Client: My target is a sulfite reductase from Desulfobacter sp., possibly just one domain: MPEVEFGGESFTVDEDGFIDSYDNWSDNWVNHVKGVEGIEELTDEHRLVIKILQEYYEKNGIAPMVRVLCKVTGFKLKHIYELFPSGPGKGACKMAGLPKPTGCV

The starting antibody Fv is: VH: EVQLVESGGGLVKPGGSLKLSCAASGFTFSGYGMSWVRQTPEKRLELVAHIKHDDDSTYYPDTVKGRFTISRDNAKNTLYLQMSSLKSEDTAMYYCTRNRLFAGAMNYWGQGTTLTVSS VL: DIVMTQSHKFMSTSVGDRVSITCKASQDVNWSLAWYQQRPGQSPKLLIYSASLRHTGVPDRFTGSGSGTDFTFTISSVQAEDLAVYYCQQKYNNTWTFGGGTKLEIK

Modelled complex:
């Protein structure tokens, strides 16, 4: 599997750039994905989305469906794309260290 | 309910060795990173070992590197800390902790077991 | 190593008061900061993670703020049971370090 290096840390990723294991998630991982997404600054809204994704995954063992993410954050899908240009799956779930979602993104 | 119960503390002379154990229950042990955190008599906290759930990757601060070894037995739901070449500075209460996924904070702590290193 | 400094080792307050405890990192740790409470004779207990997010079951009077190097933990209305030592802790780039602790005394 490919490796990505950022901030002196090495990350094993799948073919779509998702981190291999949530154990390896770190601020360097977040900053790596921030660069890939072209995000200038991470805001409190970015952090809320990441928090909700991680908490949902810890509780349920799977990523939330997009409609659940929108409901819990209070954000419309358009706003999630404004925060994460690659969207809730390839953008937000990737940055949050979740595995690639199997459902709708 | 998550429970972490440490054992194996005691009195040891400088240069001695001791192995701590932590019995875990109430969660899927193999799915979580685990840590040992010590609290000195001065009430300072220090993480002394961390072990990831998905590989054998470990972390030790320089204060104990080469002297302490963290390990886990997922079949027995047990975390271990092997300590050697003990110094008086290692005198502390040792806590078994479970880390949150992703963020690394220790969201569950045992009651602790005491190590005293004294001549 | 990232050194976490809590400048006040002791703080005295009264029930009902607002109190804030500070923590400074020797380098930028983004939002990777936790706050723990240790009541007398008890193990530490997680209150706040990711600088500002309350752990499950933590009362609303406990809040955290800040990012980067400067962090604040606030109790909006102190209760008698808040007598404890409060520790900050960073986890950045696979290192974990704690502040020296701030003991909150209730007068």
């Amino acid at each position: 599997m490919p490796e990505v290096e950022f901030g002196g840390e090495s990350f094993t990723v799948d073919e779509d750039g998702f981190i291999d294991s949530y154990d390896n998630w770190s601020d360097n991982w977040v900053n790596h994905v921030k660069g890939v997404e072209g995000i200038e600054e991470l805001t409190d809204e970015h952090r809320l989305v990441i928090k909700i994704l991680q908490e949902y995954y810890e509780k349920n063992g799977i990523a939330p469906m997009v409609r659940v993410l929108c409901k819990v954050t209070g954000f419309k899908l358009k706003h999630i794309y404004e925060l994460f240009p690659s969207g809730p799956g390839k953008g937000a779930c990737k940055m949050a260290g979740l595995p690639k979602p199997t459902g709708c993104v | 309910e998550v429970q972490l119960v440490e054992s194996g503390g005691g009195l040891v002379k400088p240069g001695g060795s001791l192995k701590l154990s932590c019995a875990a229950s109430g969660f899927t042990f193999s799915g979580y990173g685990m840590s040992w955190v010590r609290q000195t008599p001065e009430k300072r906290l220090e993480l002394v070992a961390h072990i990831k759930h998905d590989d054998d990757s470990t972390y030790y601060p320089d204060t104990v590197k080469g002297r302490f070894t963290i390990s886990r037995d997922n079949a027995k739901n047990t975390l271990y800390l092997q300590m050697s070449s003990l110094k008086s500075e290692d005198t502390a209460m040792y806590y078994c902790t479970r880390n949150r996924l992703f963020a690394g904070a220790m969201n569950y702590w045992g009651q602790g077991t005491t190590l005293t290193v004294s001549s | 190593d990232i050194v976490m400094t809590q400048s006040h080792k002791f703080m005295s307050t009264s029930v009902g008061d607002r109190v804030s405890i500070t923590c400074k990192a020797s380098q930028d740790v983004n939002w990777s900061l936790a706050w723990y409470q240790q009541r007398p004779g008890q193990s530490p207990k997680l209150l706040i993670y990711s600088a500002s997010l309350r752990h499950t079951g933590v009362p609303d009077r406990f809040t955290g703020s800040g990012s980067g190097t400067d962090f604040t933990f606030t109790i909006s209305s102190v209760q008698a049971e808040d007598l404890a030592v409060y520790y900050c802790q960073q986890k950045y780039n696979n290192t974990w370090t704690f502040g020296g602790g701030t003991k909150l005394e209730i007068k």

Where is the site?

Consultant: It is a largely helical surface around target Tyr22 to Asn28 and Arg47 to Glu58. All structures and outcomes here are computed, and none is measured. Binder residues carry HC or LC for heavy or light chain, numbered sequentially along each; all others are the target's. Each candidate is compared with the parent, the best design so far.

Client: Is HC Leu101 to Met, with LC Asn93 to Leu, bad news for binding?

Consultant: No, it's predicted to be good news, and this becomes the parent. In CDR-H3, Met101 keeps leucine's packing against target Tyr22 and Glu58 and adds Tyr57, plausibly because its flexible chain reaches further. In CDR-L3, Leu93 trades a hydrogen bond to target Asn28 for contact with Glu9. This candidate alone cannot divide the credit.

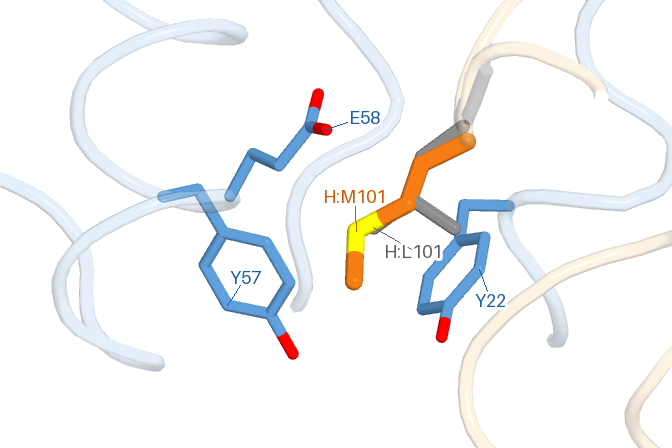
HC Leu101 to Met beside target Tyr22, Tyr57 and Glu58, with the old side chain gray, the new orange and the target blue. Each close-up shows one of several predicted models, with close polar atoms joined by dashes; the text counts only contacts that most of the models share.

Client: How would you classify HC His53 to Asn?

Consultant: Neutral in the prediction, so the parent stays. This CDR-H2 residue loses its side-chain hydrogen bond to target Asp23 and its packing on Tyr22. It still hydrogen-bonds to Tyr22 and keeps its backbone bond to Asp23, so the ring seems dispensable.

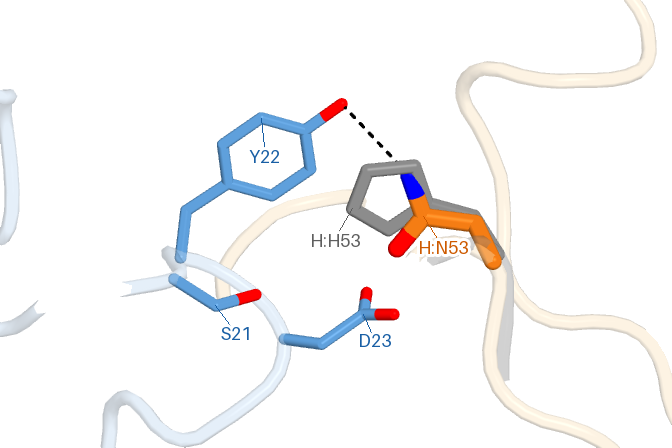
HC His53 to Asn near target Ser21, Tyr22 and Asp23.

Client: Does HC Asp54 to Ser bring stronger binding?

Consultant: Yes, stronger binding is predicted, and Ser54 carries forward. The CDR-H2 aspartate hydrogen-bonds to target Ser21 but puts its negative charge beside Asp23. Serine gives up the Ser21 bond, keeps the backbone bond to Asp23 and adds another to it. Replacing repulsion with a hydrogen bond probably explains the gain.

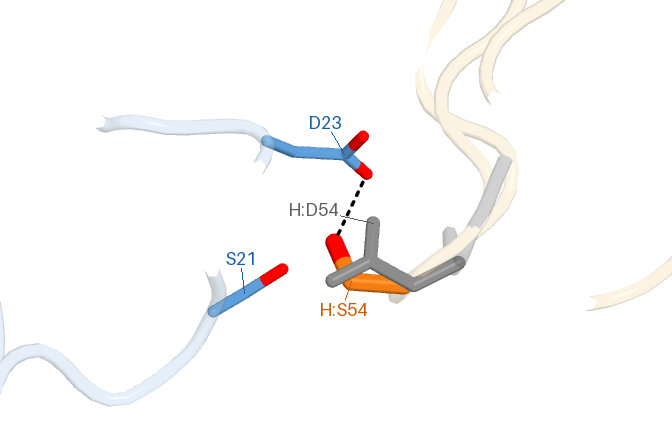
HC Asp54 to Ser near target Ser21 and Asp23.

Client: Is HC His53 to Arg bad news?

Consultant: Neither good nor bad, by the prediction, and histidine stays. Arginine hydrogen-bonds to target Tyr22 instead of Ser21, preserving the packing and backbone bond. Despite its positive charge, it forms no salt bridge with Asp23.

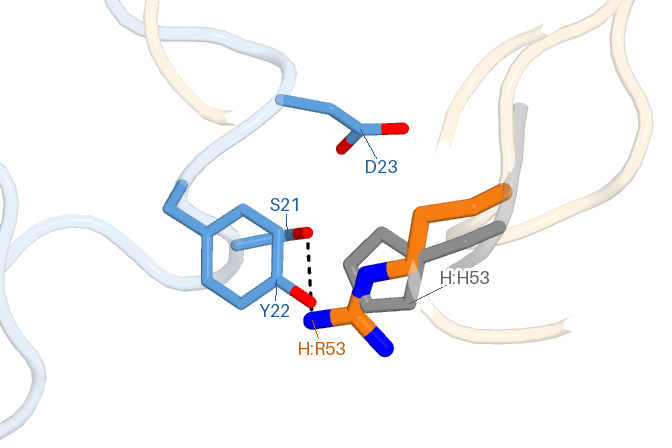
HC His53 to Arg near target Ser21, Tyr22 and Asp23.

Client: And where would you class HC His53 to Phe?

Consultant: As neutral for predicted affinity, leaving the parent unchanged. Phenylalanine loses the hydrogen bond to target Ser21 but still rests against Tyr22 and Asp23. Every residue tried here keeps the backbone bond to Asp23, which may matter more than side-chain identity.

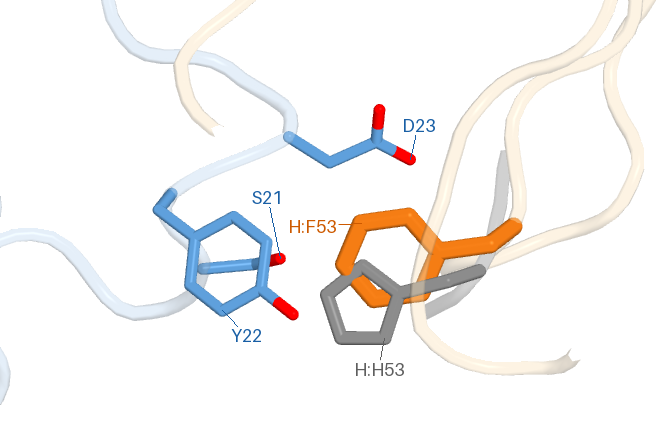
HC His53 to Phe near target Ser21, Tyr22 and Asp23.

Client: Does HC Phe102 to Tyr, with LC Tyr49 to Asn, strengthen binding?

Consultant: No, predicted binding weakens sharply, and both are discarded. HC Phe102, in CDR-H3, nestles among target Tyr22, Trp25, Gln54, Tyr57, Gly97 and Leu98. Tyrosine hydrogen-bonds to the Gly97 backbone and touches Glu58 but loses Leu98. In the LC framework, Tyr49 grazes target Lys51 and Glu55, whereas asparagine makes no lasting contact. HC Tyr32 and Arg98 also lose their hold on target Glu58. A hydroxyl may suit this largely hydrophobic pocket poorly, but either substitution could be responsible.

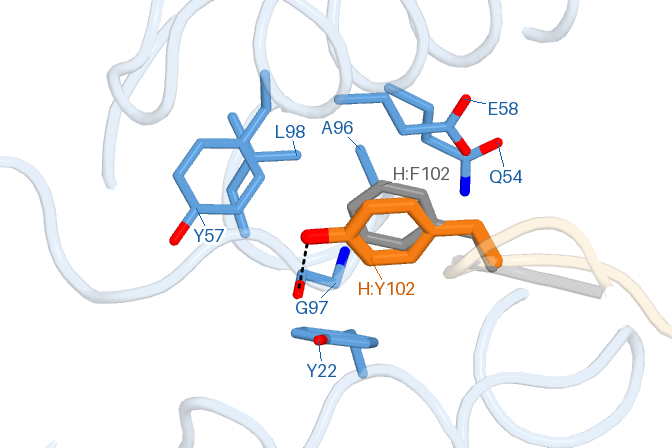
HC Phe102 to Tyr among target Tyr22, Gln54, Tyr57, Glu58, Gly97 and Leu98.

Client: Is HC Gly31 to Ile, with HC Ala103 to Thr, bad for binding?

Consultant: No, the prediction improves, making this the parent. In CDR-H1, Ile31 keeps glycine's backbone bond to target Tyr22. In CDR-H3, Thr103 brushes target Gln54 as well as the Trp25 that alanine skims. Nearby, HC Arg100 gains a salt bridge and HC Met101 a backbone bond, both to target Glu58, so the benefit may be indirect.

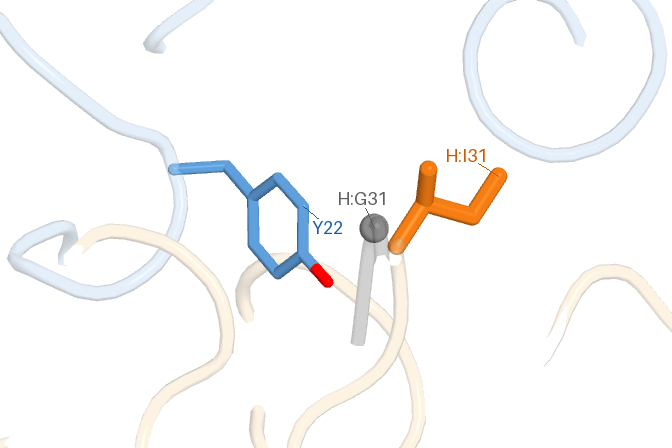
HC Gly31 to Ile beside target Tyr22.

Client: Is LC Val29 to Ile affinity-enhancing, affinity-reducing or neutral?

Consultant: Neutral, as modelled, so valine stays. Either side chain in CDR-L1 only skims target Asp27, and the extra carbon finds no new contact.

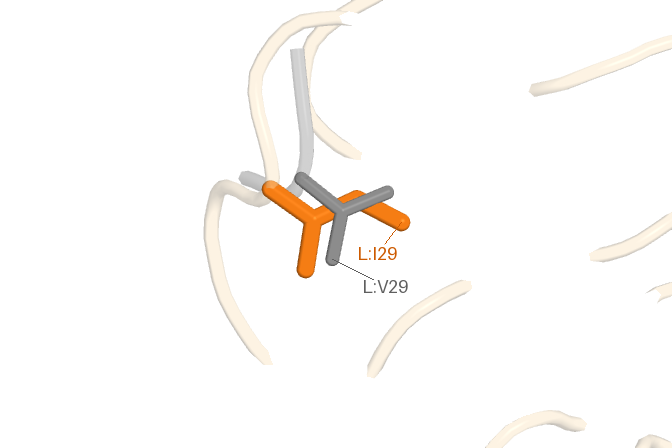
LC Val29 to Ile, with no target residue close enough to draw.

Client: Does HC Phe102 to Arg, with LC Asn30 to Asp, bind more strongly than the parent?

Consultant: No, it is predicted to be far worse and is dropped. The complex cannot be modelled with confidence, so the new contacts are unknown. Arginine would bring charge into phenylalanine's hydrophobic pocket, and aspartate would put an acid where the CDR-L1 asparagine meets target Asp27. Either could hurt.

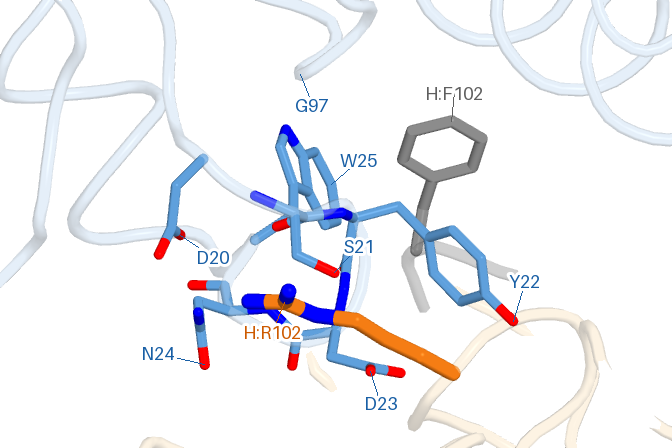
HC Phe102 to Arg, laid onto the parent's pose, near target Tyr22, Trp25 and Gly97.

Client: Is returning LC Leu93 to Asn bad news?

Consultant: No, little change is predicted, and leucine stays. Asparagine keeps the contact with target Glu9 and recovers the hydrogen bond to Asn28. This suggests HC Met101 supplied the earlier paired gain, although the background has since changed.

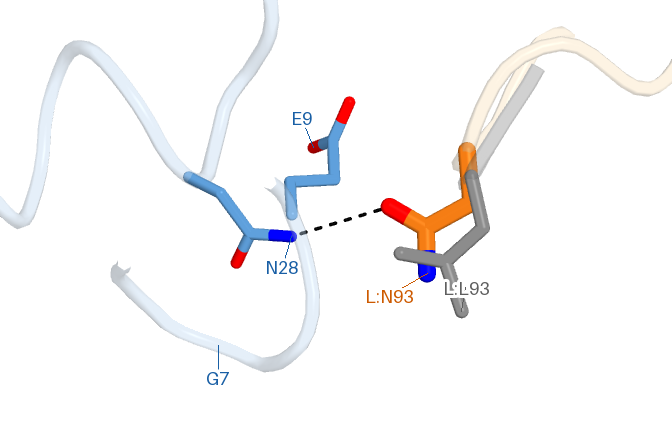
LC Leu93 to Asn near target Gly7, Glu9 and Asn28.

Client: How does LC Asn94 to Tyr classify?

Consultant: Neutral in computed affinity, and it is not kept. Neither residue at this CDR-L3 position stays in touch with the target, so the ring seems to have nothing to work with.

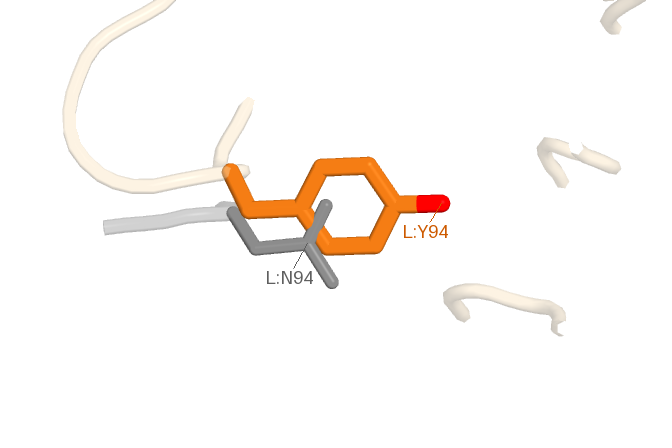
LC Asn94 to Tyr, with no target residue close enough to draw.

Client: Does returning HC Thr103 to Ala strengthen binding?

Consultant: No, predicted binding weakens, so threonine stays. Locally, only a glancing contact with target Gln54 disappears, but HC Tyr32 and Arg98 lose their bonds to target Glu58. Threonine's branched side chain may hold CDR-H3 in a shape that supports them. This shows Thr103 contributes, while HC Ile31's share remains unknown.

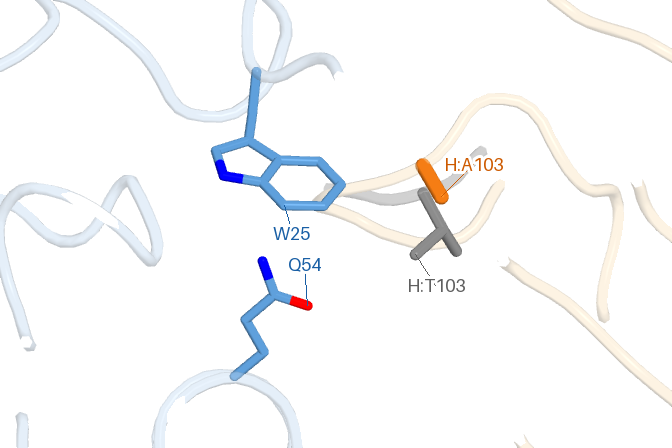
HC Thr103 to Ala near target Trp25 and Gln54.

Client: Is HC Gly33 to Val bad news?

Consultant: Yes, the prediction worsens, and glycine stays. This CDR-H1 position goes from slight contact with target Tyr22 to a backbone hydrogen bond. However, HC Arg100 loses its salt bridge to target Glu58, and LC Leu93 leaves target Glu9. The added bulk may shift the loops, though the contacts don't settle it.

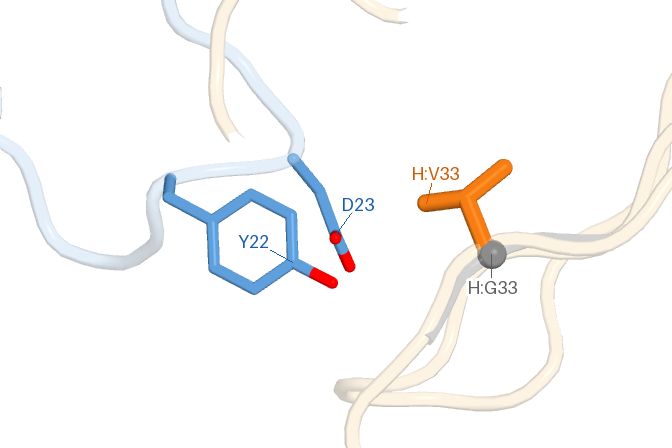
HC Gly33 to Val near target Tyr22 and Asp23.

Client: How would you classify LC Leu53 to Phe?

Consultant: Affinity-enhancing in the prediction, and it becomes the parent. In CDR-L2, leucine lies against target Lys51 alone, while phenylalanine covers Arg47 too. An aromatic face plausibly suits these long, positively charged side chains. The gain comes despite losing the salt bridge from HC Arg100 to target Glu58, so that bridge seems inessential.

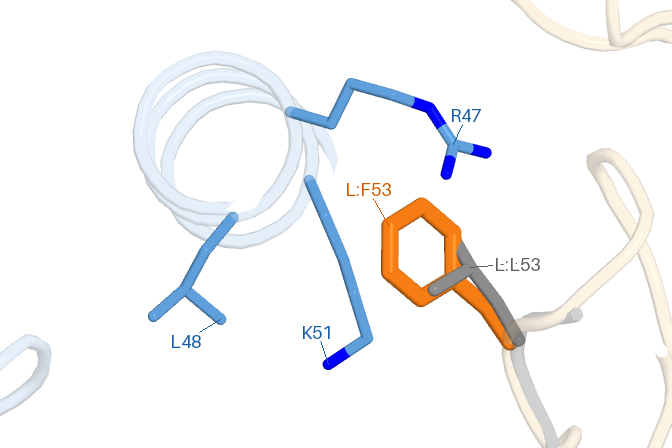
LC Leu53 to Phe near target Arg47, Leu48 and Lys51.

Client: Does LC Asn30 to Glu give stronger binding?

Consultant: No, predicted binding matches the parent, which stays. Glutamate keeps the contact with target Asp27 and adds a hydrogen bond to Asn31, perhaps offsetting the repulsion from Asp27. Tolerance of an acid here points toward HC Arg102 in the earlier paired loss, though glutamate is not aspartate.

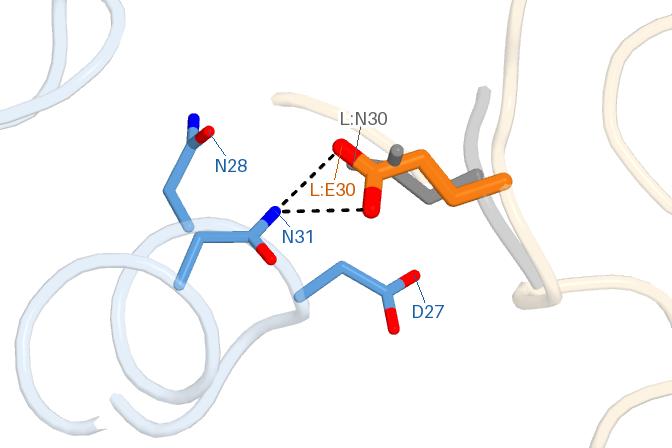
LC Asn30 to Glu near target Asp27, Asn28 and Asn31.

Client: Which design is best overall?

Consultant: The one with HC Ile31, Ser54, Met101 and Thr103, plus LC Phe53 and Leu93. It has a confidently modelled interface and is predicted to bind far better than the start: VH: EVQLVESGGGLVKPGGSLKLSCAASGFTFSIYGMSWVRQTPEKRLELVAHIKHSDDSTYYPDTVKGRFTISRDNAKNTLYLQMSSLKSEDTAMYYCTRNRMFTGAMNYWGQGTTLTVSS VL: DIVMTQSHKFMSTSVGDRVSITCKASQDVNWSLAWYQQRPGQSPKLLIYSASFRHTGVPDRFTGSGSGTDFTFTISSVQAEDLAVYYCQQKYLNTWTFGGGTKLEIK

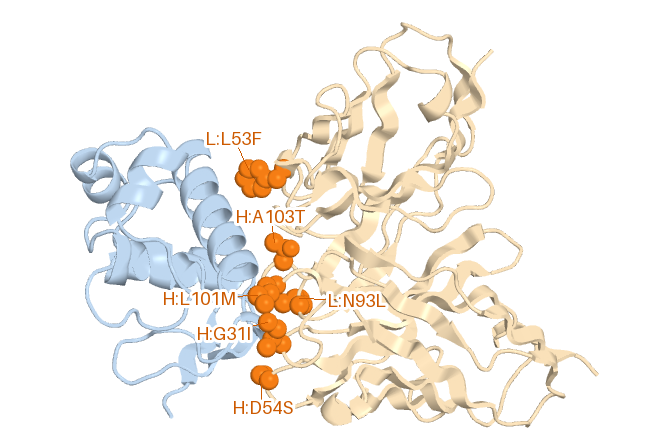
The final complex, target pale blue and binder pale orange, with side chains that differ from the start as orange spheres.

Client: What does this target want from a binder?

Consultant: The predictions favor Phe at HC 102 in the pocket around target Tyr22, Trp25 and Tyr57, with flexible, hydrophobic Met at HC 101 beside it. They favor Thr at HC 103, with HC Tyr32 and Arg98 holding target Glu58. Target Asp23 suits a small, uncharged hydrogen-bond donor at HC 54, while target Arg47 and Lys51 suit an aromatic ring at LC 53.

HC 53 and LC 29, 93 and 94 tolerate the alternatives tried. Avoid an acid at HC 54 and added bulk at HC 33, and be wary of polar or charged groups at HC 102, remembering that those were only tried alongside other substitutions.